# Mutating a nanobody against peptidyl-tRNA hydrolase

The starting design is a 123-residue nanobody that sits across a helix and a neighboring strand of its target, peptidyl-tRNA hydrolase. All structures and binding outcomes here are computed predictions, with no measurements behind them.

Target sequence: MDYKQVILVREDLKLTRGKMSAQASHASVGAVLKSHKDDIKKWQDCGMKKVVLKVKDLAELYSYKQKAEDAGLVCMLIIDAGHTHLEPNTVTCLGIGPDKVEKIDKVTGGLPLVN

Starting nanobody: EVQLVESGGGVVQPGGSLRLSCAASGFTFSKHLMYWYRQAAGIERELIASIGTNGEAAYVDSVKGRFTISRDNSENTMYLQMNSLRAEDTGLYYCASEYVEGRVVVTGRDDYWGQGTLVTVSS

Predicted structure:
């Protein structure tokens, strides 16, 4: 019984490594804090596996949010306060899970990894 | 008491235009992400357009280029301008909202929903 968390980041924002790391961390922590403790425990037992995937733009991010919610997955959408190149309150990423790998893969299994 | 009230639906010929409104009351409109959904007969509701607190919009491919979502925070109203309407755009159009708390959109289903306004595209 394998558990993971997925984080979707917007490719079109061209986030720096530091900004992406901070936003993904918000998404991971936010999703965990909303999760049932049994799922968190099982995920911890699997080494807190995380996969960071990319979506092309905001429309795709919202599409996956809808798909994840329809599948009964915990979701956390993250807003950035803004920096010099981003508008304030830009939606940046989505945390999904932790949950069973099979359940998450039905939603996000086709998305590419962030390189 | 929270209310979202859609208006502006009607019957229109293919190629025509309509402008939908979603009037909000009972909450701080400027702190909410706003959405348009539509539901055709026999089909689940589908998200078609969204607009963030900063005005950034997103659209599903089937409406991109034809529909424009906008918001006026001073009037607590969201709009959907629908151009080049097609028969497949026929359906019940709902507005919905989701609260933003700090840097986090509260997860789950959209918490507030309107009753819907009917759009019929037919000859």
């Amino acid at each position: 019984m394998d558990y993971k968390q997925v984080i979707l980041v917007r490719e079109d924002l061209k986030l720096t490594r530091g900004k992406m790391s901070a936003q993904a961390s918000h998404a991971s922590v936010g999703a965990v804090l909303k999760s049932h403790k049994d799922d968190i425990k099982k995920w911890q037992d699997c080494g807190m596996k995380k996969v960071v995937l990319k979506v092309k733009d905001l429309a795709e991010l919202y599409s996956y949010k809808q798909k994840a919610e329809d599948a009964g997955l915990v979701c956390m959408l993250i807003i950035d306060a803004g920096h010099t190149h981003l508008e304030p309150n830009t939606v940046t990423c989505l945390g999904i899970g932790p949950d069973k790998v099979e359940k998450i893969d039905k939603v996000t299994g086709g998305l590419p990894l962030v390189n | 008491e929270v209310q979202l009230v859609e208006s502006g639906g009607g019957v229109v010929q293919p190629g025509g235009s309509l402008r939908l409104s979603c009037a909000a009351s009972g909450f701080t409109f400027s702190k909410h992400l706003m959405y348009w959904y539509r539901q055709a007969a026999g089909i689940e509701r589908e998200l078609i357009a969204s607009i963030g607190t900063n005005g950034e919009a997103a659209y599903v491919d089937s409406v991109k280029g034809r529909f424009t979502i906008s918001r006026d925070n001073s009037e607590n109203t969201m709009y959907l301008q629908m151009n080049s309407l097609r028969a497949e755009d026929t359906g019940l159009y709902y507005c919905a909202s989701e609260y933003v708390e700090g840097r986090v959109v509260v997860t789950g289903r959209d918490d507030y929903w309107g009753q819907g306004t009917l759009v019929t595209v037919s000859s």

Numbering is sequential along each chain and follows no antibody scheme. The binder's Tyr35, Leu47, Ser50 and Ala58 gather around target Tyr62 on the helix. In CDR2, the second binding loop, Asn54 and Glu56 make polar contacts, while CDR3 pairs its backbone with the target strand at Leu77 and Ile79. Each candidate is made from, and compared with, the best design so far, called the incumbent.

1. Is predicted binding diminished by Asn54 to Tyr together with Thr107 to Phe? Result: Yes, greatly diminished. Binder Asn54 normally hydrogen-bonds to the backbone of target Pro88 and Asn89, while binder Thr107 only grazes target Lys34. The candidate cannot be placed reliably, so its contacts are unknown and neither aromatic ring can be singled out.

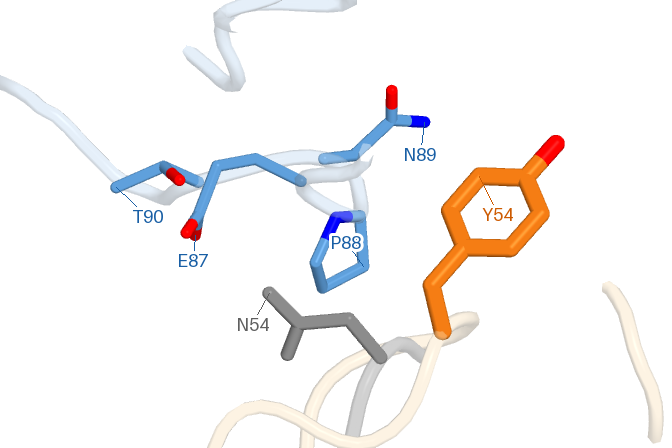
Binder Asn54 to Tyr beside target Glu87 through Thr90, with the old side chain gray, the new one orange and target residues blue. These views use one predicted model apiece and draw its polar contacts as dashes; the description keeps to bonds found in a majority of the models.

2. Is Asn54 to His predicted to improve on the incumbent? Result: No, it is a large step backward. Again no dependable pose emerges, this time from changing position 54 alone. Histidine can form hydrogen bonds, but its ring probably cannot meet the target backbone as asparagine's compact amide does.

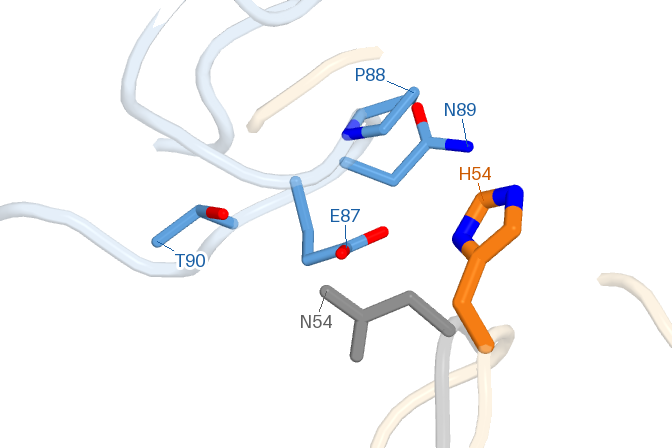
Binder Asn54 to His, overlaid on the incumbent's pose near target Pro88 and Asn89.

3. What is the net effect on modeled binding of Glu98 to Tyr? Result: A large net loss. Binder Glu98 forms a salt bridge with target Lys65, though it also lies near the negative target Glu69. Tyrosine removes the charge and leaves the pose uncertain, suggesting that the attraction outweighs the repulsion or that the ring does not fit.

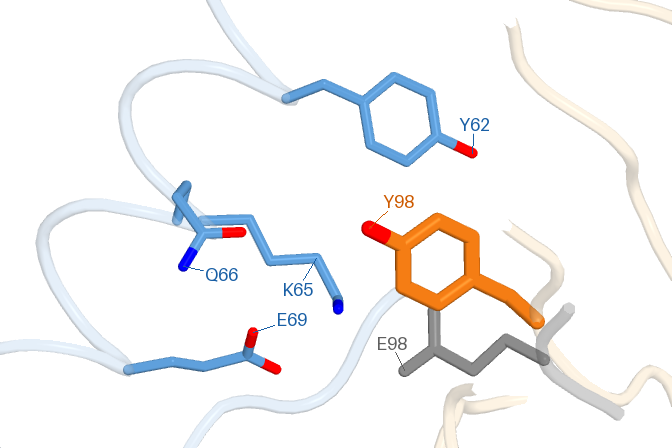
Binder Glu98 to Tyr near target Tyr62, Lys65, Gln66 and Glu69.

4. Which direction does predicted binding move with Asn54 to Gln? Result: Sharply downward. Glutamine keeps the amide and adds just one methylene, yet gives no trustworthy pose. The hydrogen bonds to target Pro88 and Asn89 seem to depend on reach as well as chemistry.

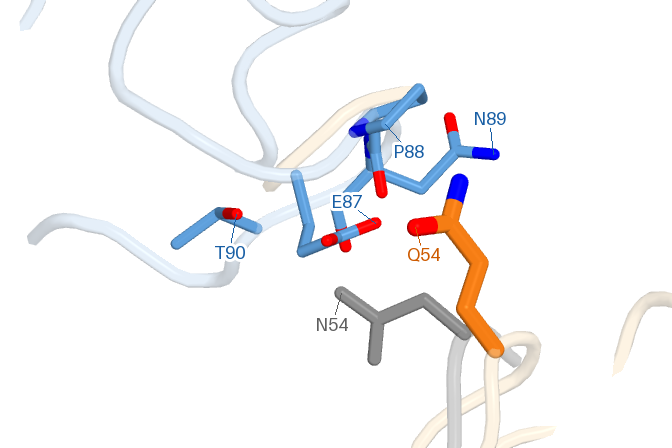
Binder Asn54 to Gln, overlaid on the incumbent's pose near target Pro88 and Asn89.

5. Is computed binding diminished by Arg103 to Met with Thr107 to Glu? Result: Yes, diminished. Binder Met103 keeps the backbone hydrogen bond to target Ile79 and rests against target His26, Ile79 and Asp80, but arginine's salt bridge to Asp80 is gone. Binder Glu107 finds no lasting contact. The lost bridge is a plausible cause, though either mutation could contribute.

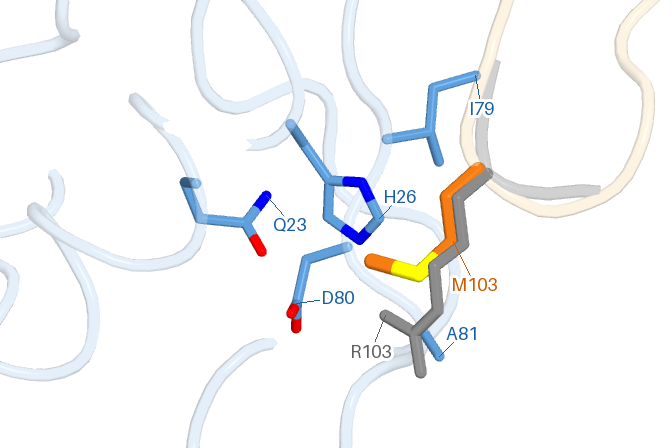
Binder Arg103 to Met near target His26, Ile79, Asp80 and Ala81.

6. Is Val105 to Trp with Thr107 to Ser predicted to be an improvement? Result: Yes, and it becomes the incumbent. Where valine lay against target Leu77 and Ile79, tryptophan spreads over target Val29, Gly30, Leu33, Met76 and Ile78 and hydrogen-bonds to the backbone of His26. Binder Ser107 adds a backbone hydrogen bond to target Lys34. The strand pairing also slips by one residue, with binder Val104 and Val106 taking over the bonds to target Ile79 and Leu77. A broad ring on a hydrophobic patch is an appealing explanation, but neither mutation is tested alone.

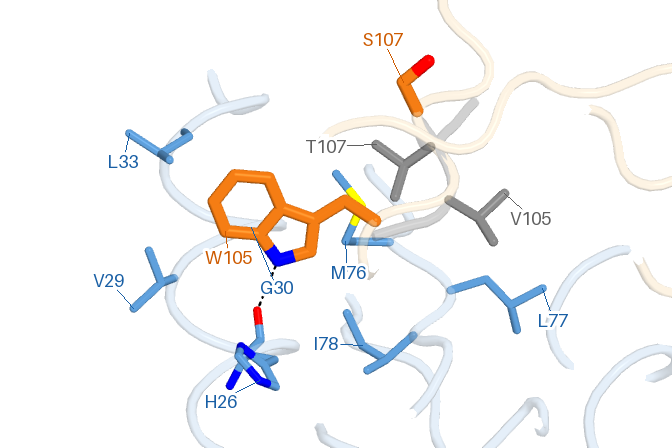
Binder Val105 to Trp and Thr107 to Ser, with the old binder overlaid on the new pose, near target His26, Val29, Leu33, Met76 and Ile78.

7. What is the net effect on predicted binding of Arg103 to Gly with Asp111 to Arg? Result: A net gain, and both mutations carry forward. In the shifted loop, binder Arg103 only brushes target Ile79, so glycine has little contact to give up. Binder Asp111 had no steady partner, whereas arginine forms a salt bridge with target Glu69, despite the nearby positive Lys65. Binder Ser107 also settles against target Met76. The new bridge may help, as may glycine's flexibility.

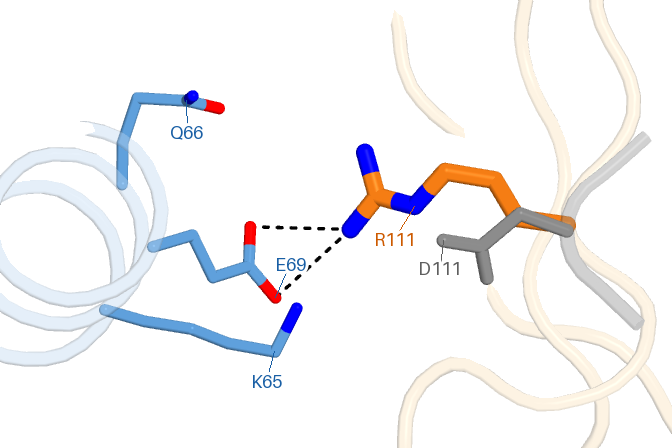
Binder Asp111 to Arg near target Lys65, Gln66 and Glu69.

8. Which way does modeled binding move with Tyr35 to Phe and Arg111 to Ala? Result: Steeply downward. Binder Phe35 still leans on target Tyr62, but alanine abandons the salt bridge to target Glu69. That is the visible loss, although the missing tyrosine hydroxyl could matter too.

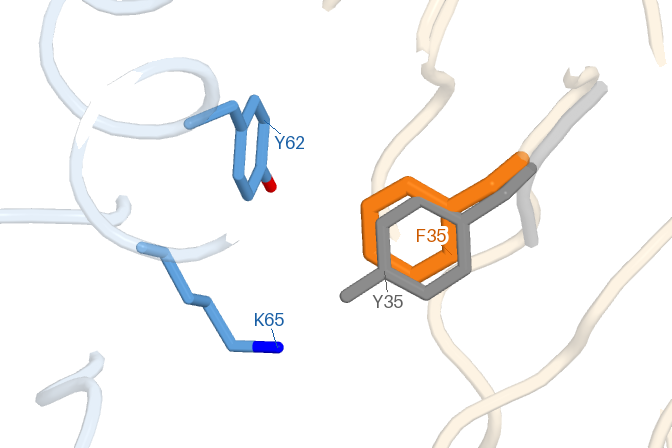
Binder Tyr35 to Phe near target Tyr62 and Lys65.

9. Do Asn54 to Asp and Glu56 to Asn together diminish predicted binding? Result: Yes, severely. Binder Asp54 hydrogen-bonds to target Asn89, but the original bonds to the target backbone disappear, plausibly because a carboxylate cannot donate a hydrogen as an amide can. Binder Asn56 turns to target Pro88, giving up the salt bridge to target Arg10. Contacts along the helix also rearrange, and binder Tyr37 loses its bond to target Gln66.

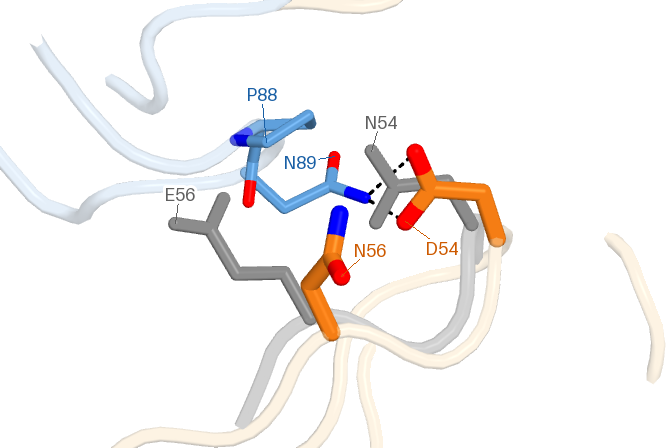
Binder Asn54 to Asp and Glu56 to Asn, with the old binder overlaid on the new pose, near target Pro88 and Asn89.

10. Is Ala58 to Tyr with Val104 to Leu expected to improve on the incumbent? Result: No, it is a major step backward. Binder Ala58 nestles against target Leu58, Ala59 and Tyr62, while binder Val104 touches target His26 and pairs with Ile79. The candidate has no reliable pose. Crowding by tyrosine is a reasonable guess, but the leucine is not cleared.

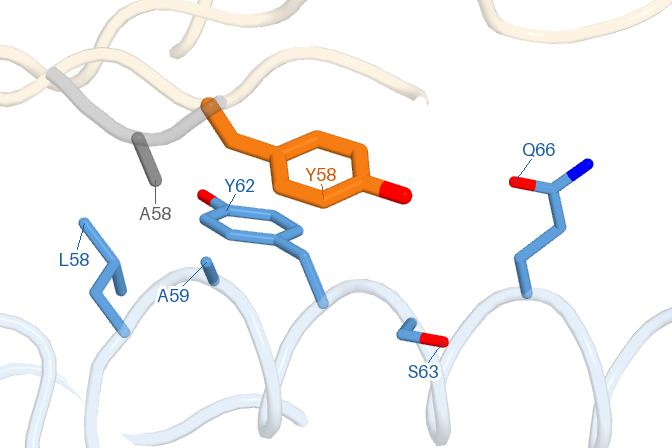
Binder Ala58 to Tyr near target Leu58, Ala59 and Tyr62.

11. What is the net effect on computed binding of the binder mutations Leu33 to Ile and Gly108 to Tyr? Result: A heavy net loss. Isoleucine, like leucine, only skims the target. Binder Tyr108 gains packing against target Lys34, but neighboring Ser107 loses its hold on target Lys34 and Met76, and binder Glu44 approaches the like-charged target Asp70. Replacing glycine may distort the loop, though that change is not isolated.

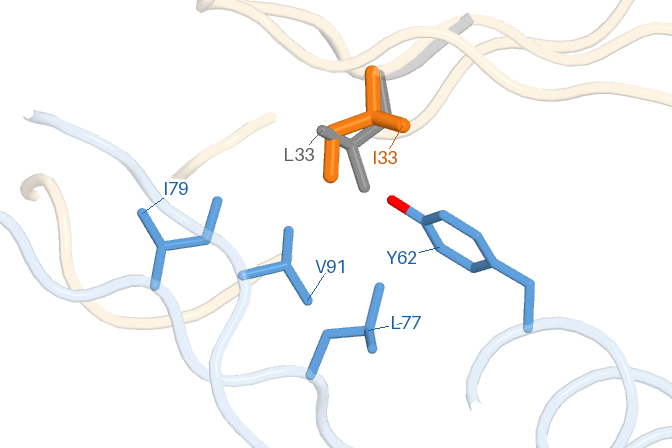
Binder Leu33 to Ile near target Tyr62, Leu77, Ile79 and Val91.

12. Which direction does predicted binding take with Gly52 to Thr? Result: Far downward. Binder Gly52 hardly meets target Tyr62, and threonine adds packing against target Val91, so the contacts do not explain the drop. CDR2 may need glycine's small size or backbone freedom.

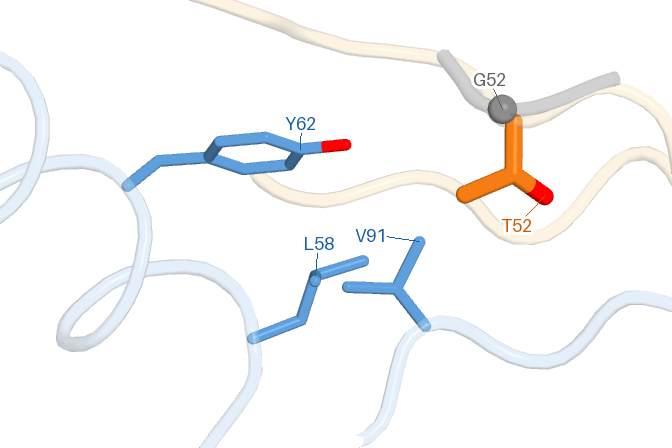
Binder Gly52 to Thr near target Leu58, Tyr62 and Val91.

13. Is modeled binding diminished by Val100 to Tyr with Val104 to Trp? Result: Yes, diminished. Both rings preserve the valines' contacts with target Ile79 and His26, and the tyrosine adds a hydrogen bond to target Asn89. Farther along, however, binder Ser107 lets go of target Lys34 and Met76. The extra bulk may be accommodated at the expense of the rest of the loop.

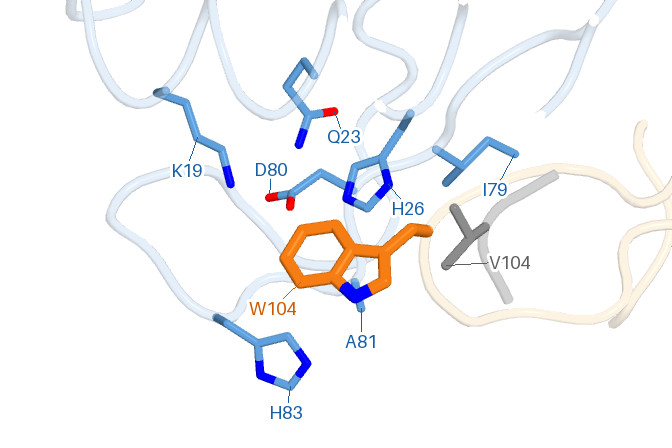
Binder Val104 to Trp near target Gln23, His26, Ile79 and Asp80.

14. Is Tyr99 to Pro predicted to improve on the incumbent? Result: Yes, an improvement, and it is kept. Neither side chain makes steady contact with the target. Elsewhere, binder Arg109 gains packing against target Lys34, while binder Val104 and Val106 lose theirs against target His26 and Ile79, respectively. The benefit looks indirect: proline restricts the backbone and may favor the bound shape of CDR3.

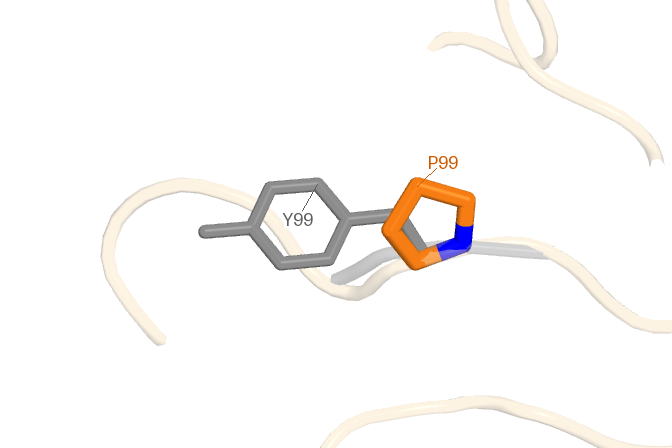
Binder Tyr99 to Pro, with no target residue close enough to be drawn.

15. What is the net effect on predicted binding of Val106 to Tyr with Ser107 to Met? Result: A large net loss. Binder Tyr106 retains the backbone bond to target Leu77 but no longer packs against it. Binder Met107 still touches target Met76 but loses both the hydrogen bond and the packing with target Lys34. This stretch seems to lie closer to the target with compact side chains.

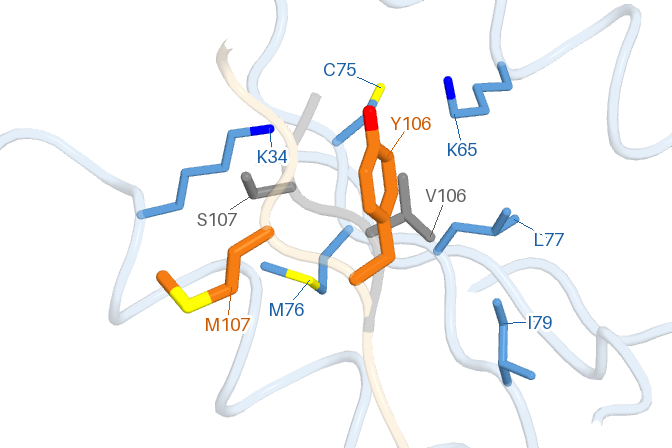
Binder Val106 to Tyr and Ser107 to Met near target Lys34, Met76 and Leu77.

16. Which way does computed binding move with Ala58 to Ile and Arg111 to Lys? Result: Strongly downward. Binder Ile58 touches the same helix residues as alanine, and binder Lys111 keeps the salt bridge to target Glu69. The contacts offer no explanation, though crowding at position 58 or altered bridge geometry is possible.

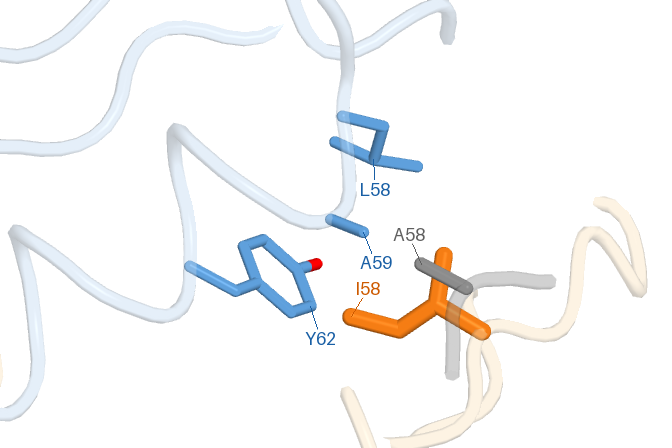
Binder Ala58 to Ile near target Leu58, Ala59 and Tyr62.

17. Is predicted binding diminished by Ser107 to Tyr with Arg109 to Glu? Result: Yes, drastically. In the incumbent, both binder residues hydrogen-bond to target Lys34 and pack against it. Glutamate might seem a natural partner for lysine, but the arginine's bond is to the lysine's backbone, which a carboxylate is unlikely to reproduce. With no dependable pose, the blame cannot be divided.

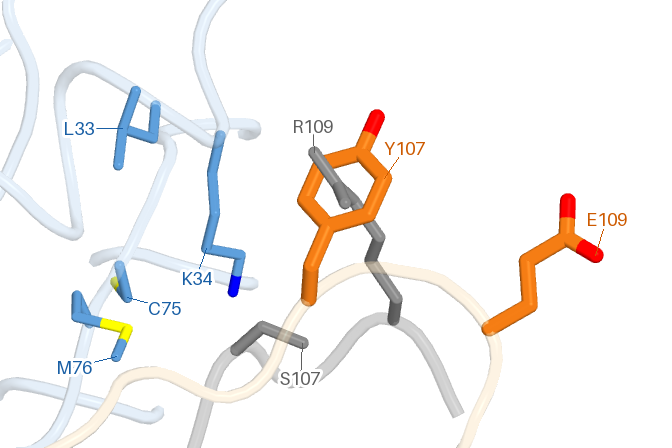
Binder Ser107 to Tyr and Arg109 to Glu near target Leu33, Lys34 and Met76.

18. Is Ser50 to Val with Val100 to Phe expected to be an improvement? Result: No, a long step backward. The new side chains keep their respective partners, target Tyr62 and Ile79. Yet binder Ala58, Ser107 and Arg109 lose packing against target Tyr62, Met76 and Lys34, in that order. The larger residues may prop the surfaces apart.

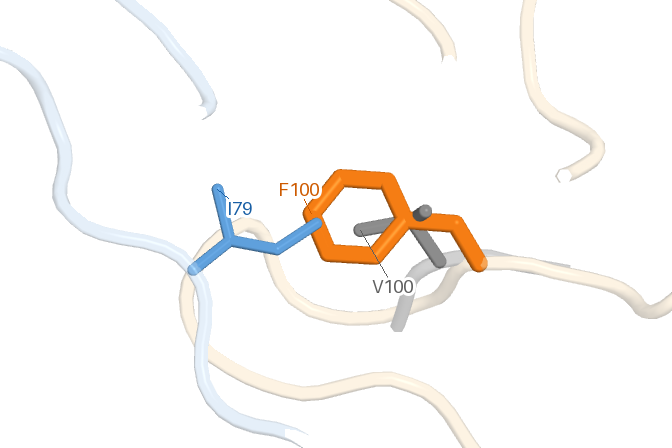
Binder Val100 to Phe near target Ile79.

19. What is the net effect on modeled binding of Glu56 to Arg? Result: A severe net loss. Binder Glu56 forms a salt bridge with target Arg10 and rests on target Leu58. Arginine does neither and lies against target Pro88 instead. Binder Trp105 picks up a hydrogen bond to the backbone of target His26, apparently too little to offset the lost charge pairing.

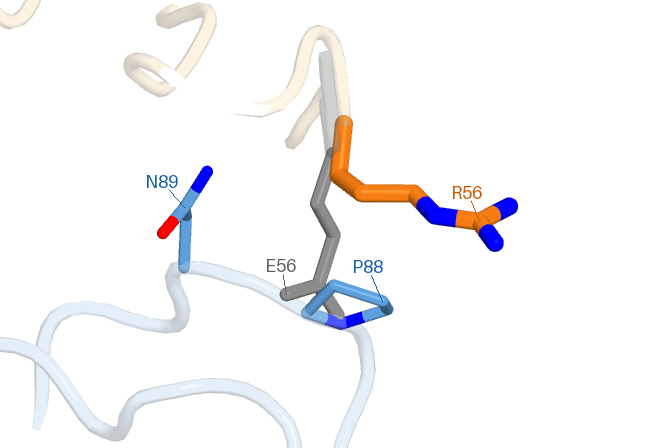
Binder Glu56 to Arg, with the old binder overlaid on the new pose, near target Pro88 and Asn89.

The best design overall is candidate 14, which carries Tyr99 to Pro, Arg103 to Gly, Val105 to Trp, Thr107 to Ser and Asp111 to Arg. It is predicted to bind far better than the start, and its interface is modeled with confidence.

Final sequence: EVQLVESGGGVVQPGGSLRLSCAASGFTFSKHLMYWYRQAAGIERELIASIGTNGEAAYVDSVKGRFTISRDNSENTMYLQMNSLRAEDTGLYYCASEPVEGGVWVSGRDRYWGQGTLVTVSS

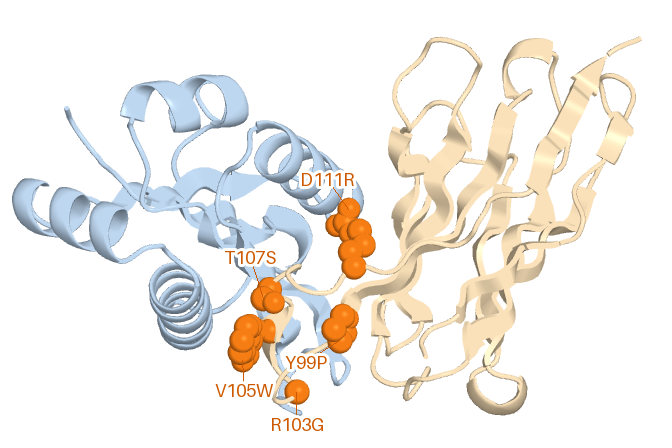
The final complex, with the target pale blue, the binder pale orange and side chains that differ from the start as orange spheres.

What does this target want from a binder? The predictions favor a CDR3 whose backbone pairs with target Ile79 and Leu77 through Val104 and Val106, with a large aromatic, Trp105, covering target Met76 and Ile78. A small Ser107 and a hydrogen-bond-donating Arg109 on the binder hold target Lys34, while binder Pro99 appears to help from outside the interface. Binder Gly103, Trp105, Ser107 and Arg111 arrive in pairs, so their individual shares remain unknown.

Elsewhere, the predictions favor closely matched polar partners: the short amide of binder Asn54 for the backbone of target Pro88 and Asn89, acidic binder Glu56 and Glu98 for target Arg10 and Lys65, and binder Arg111 for target Glu69. They retain binder Tyr35 and the small Ser50 and Ala58 around target Tyr62, with binder Tyr37 bonding to target Gln66.

They argue against replacing binder Asn54 or Gly52, or breaking those salt bridges. Paired mutations also caution against extra bulk at binder positions 50, 58, 100, 104 and 106 through 108, where a larger side chain often keeps or adds a local contact while others slip away.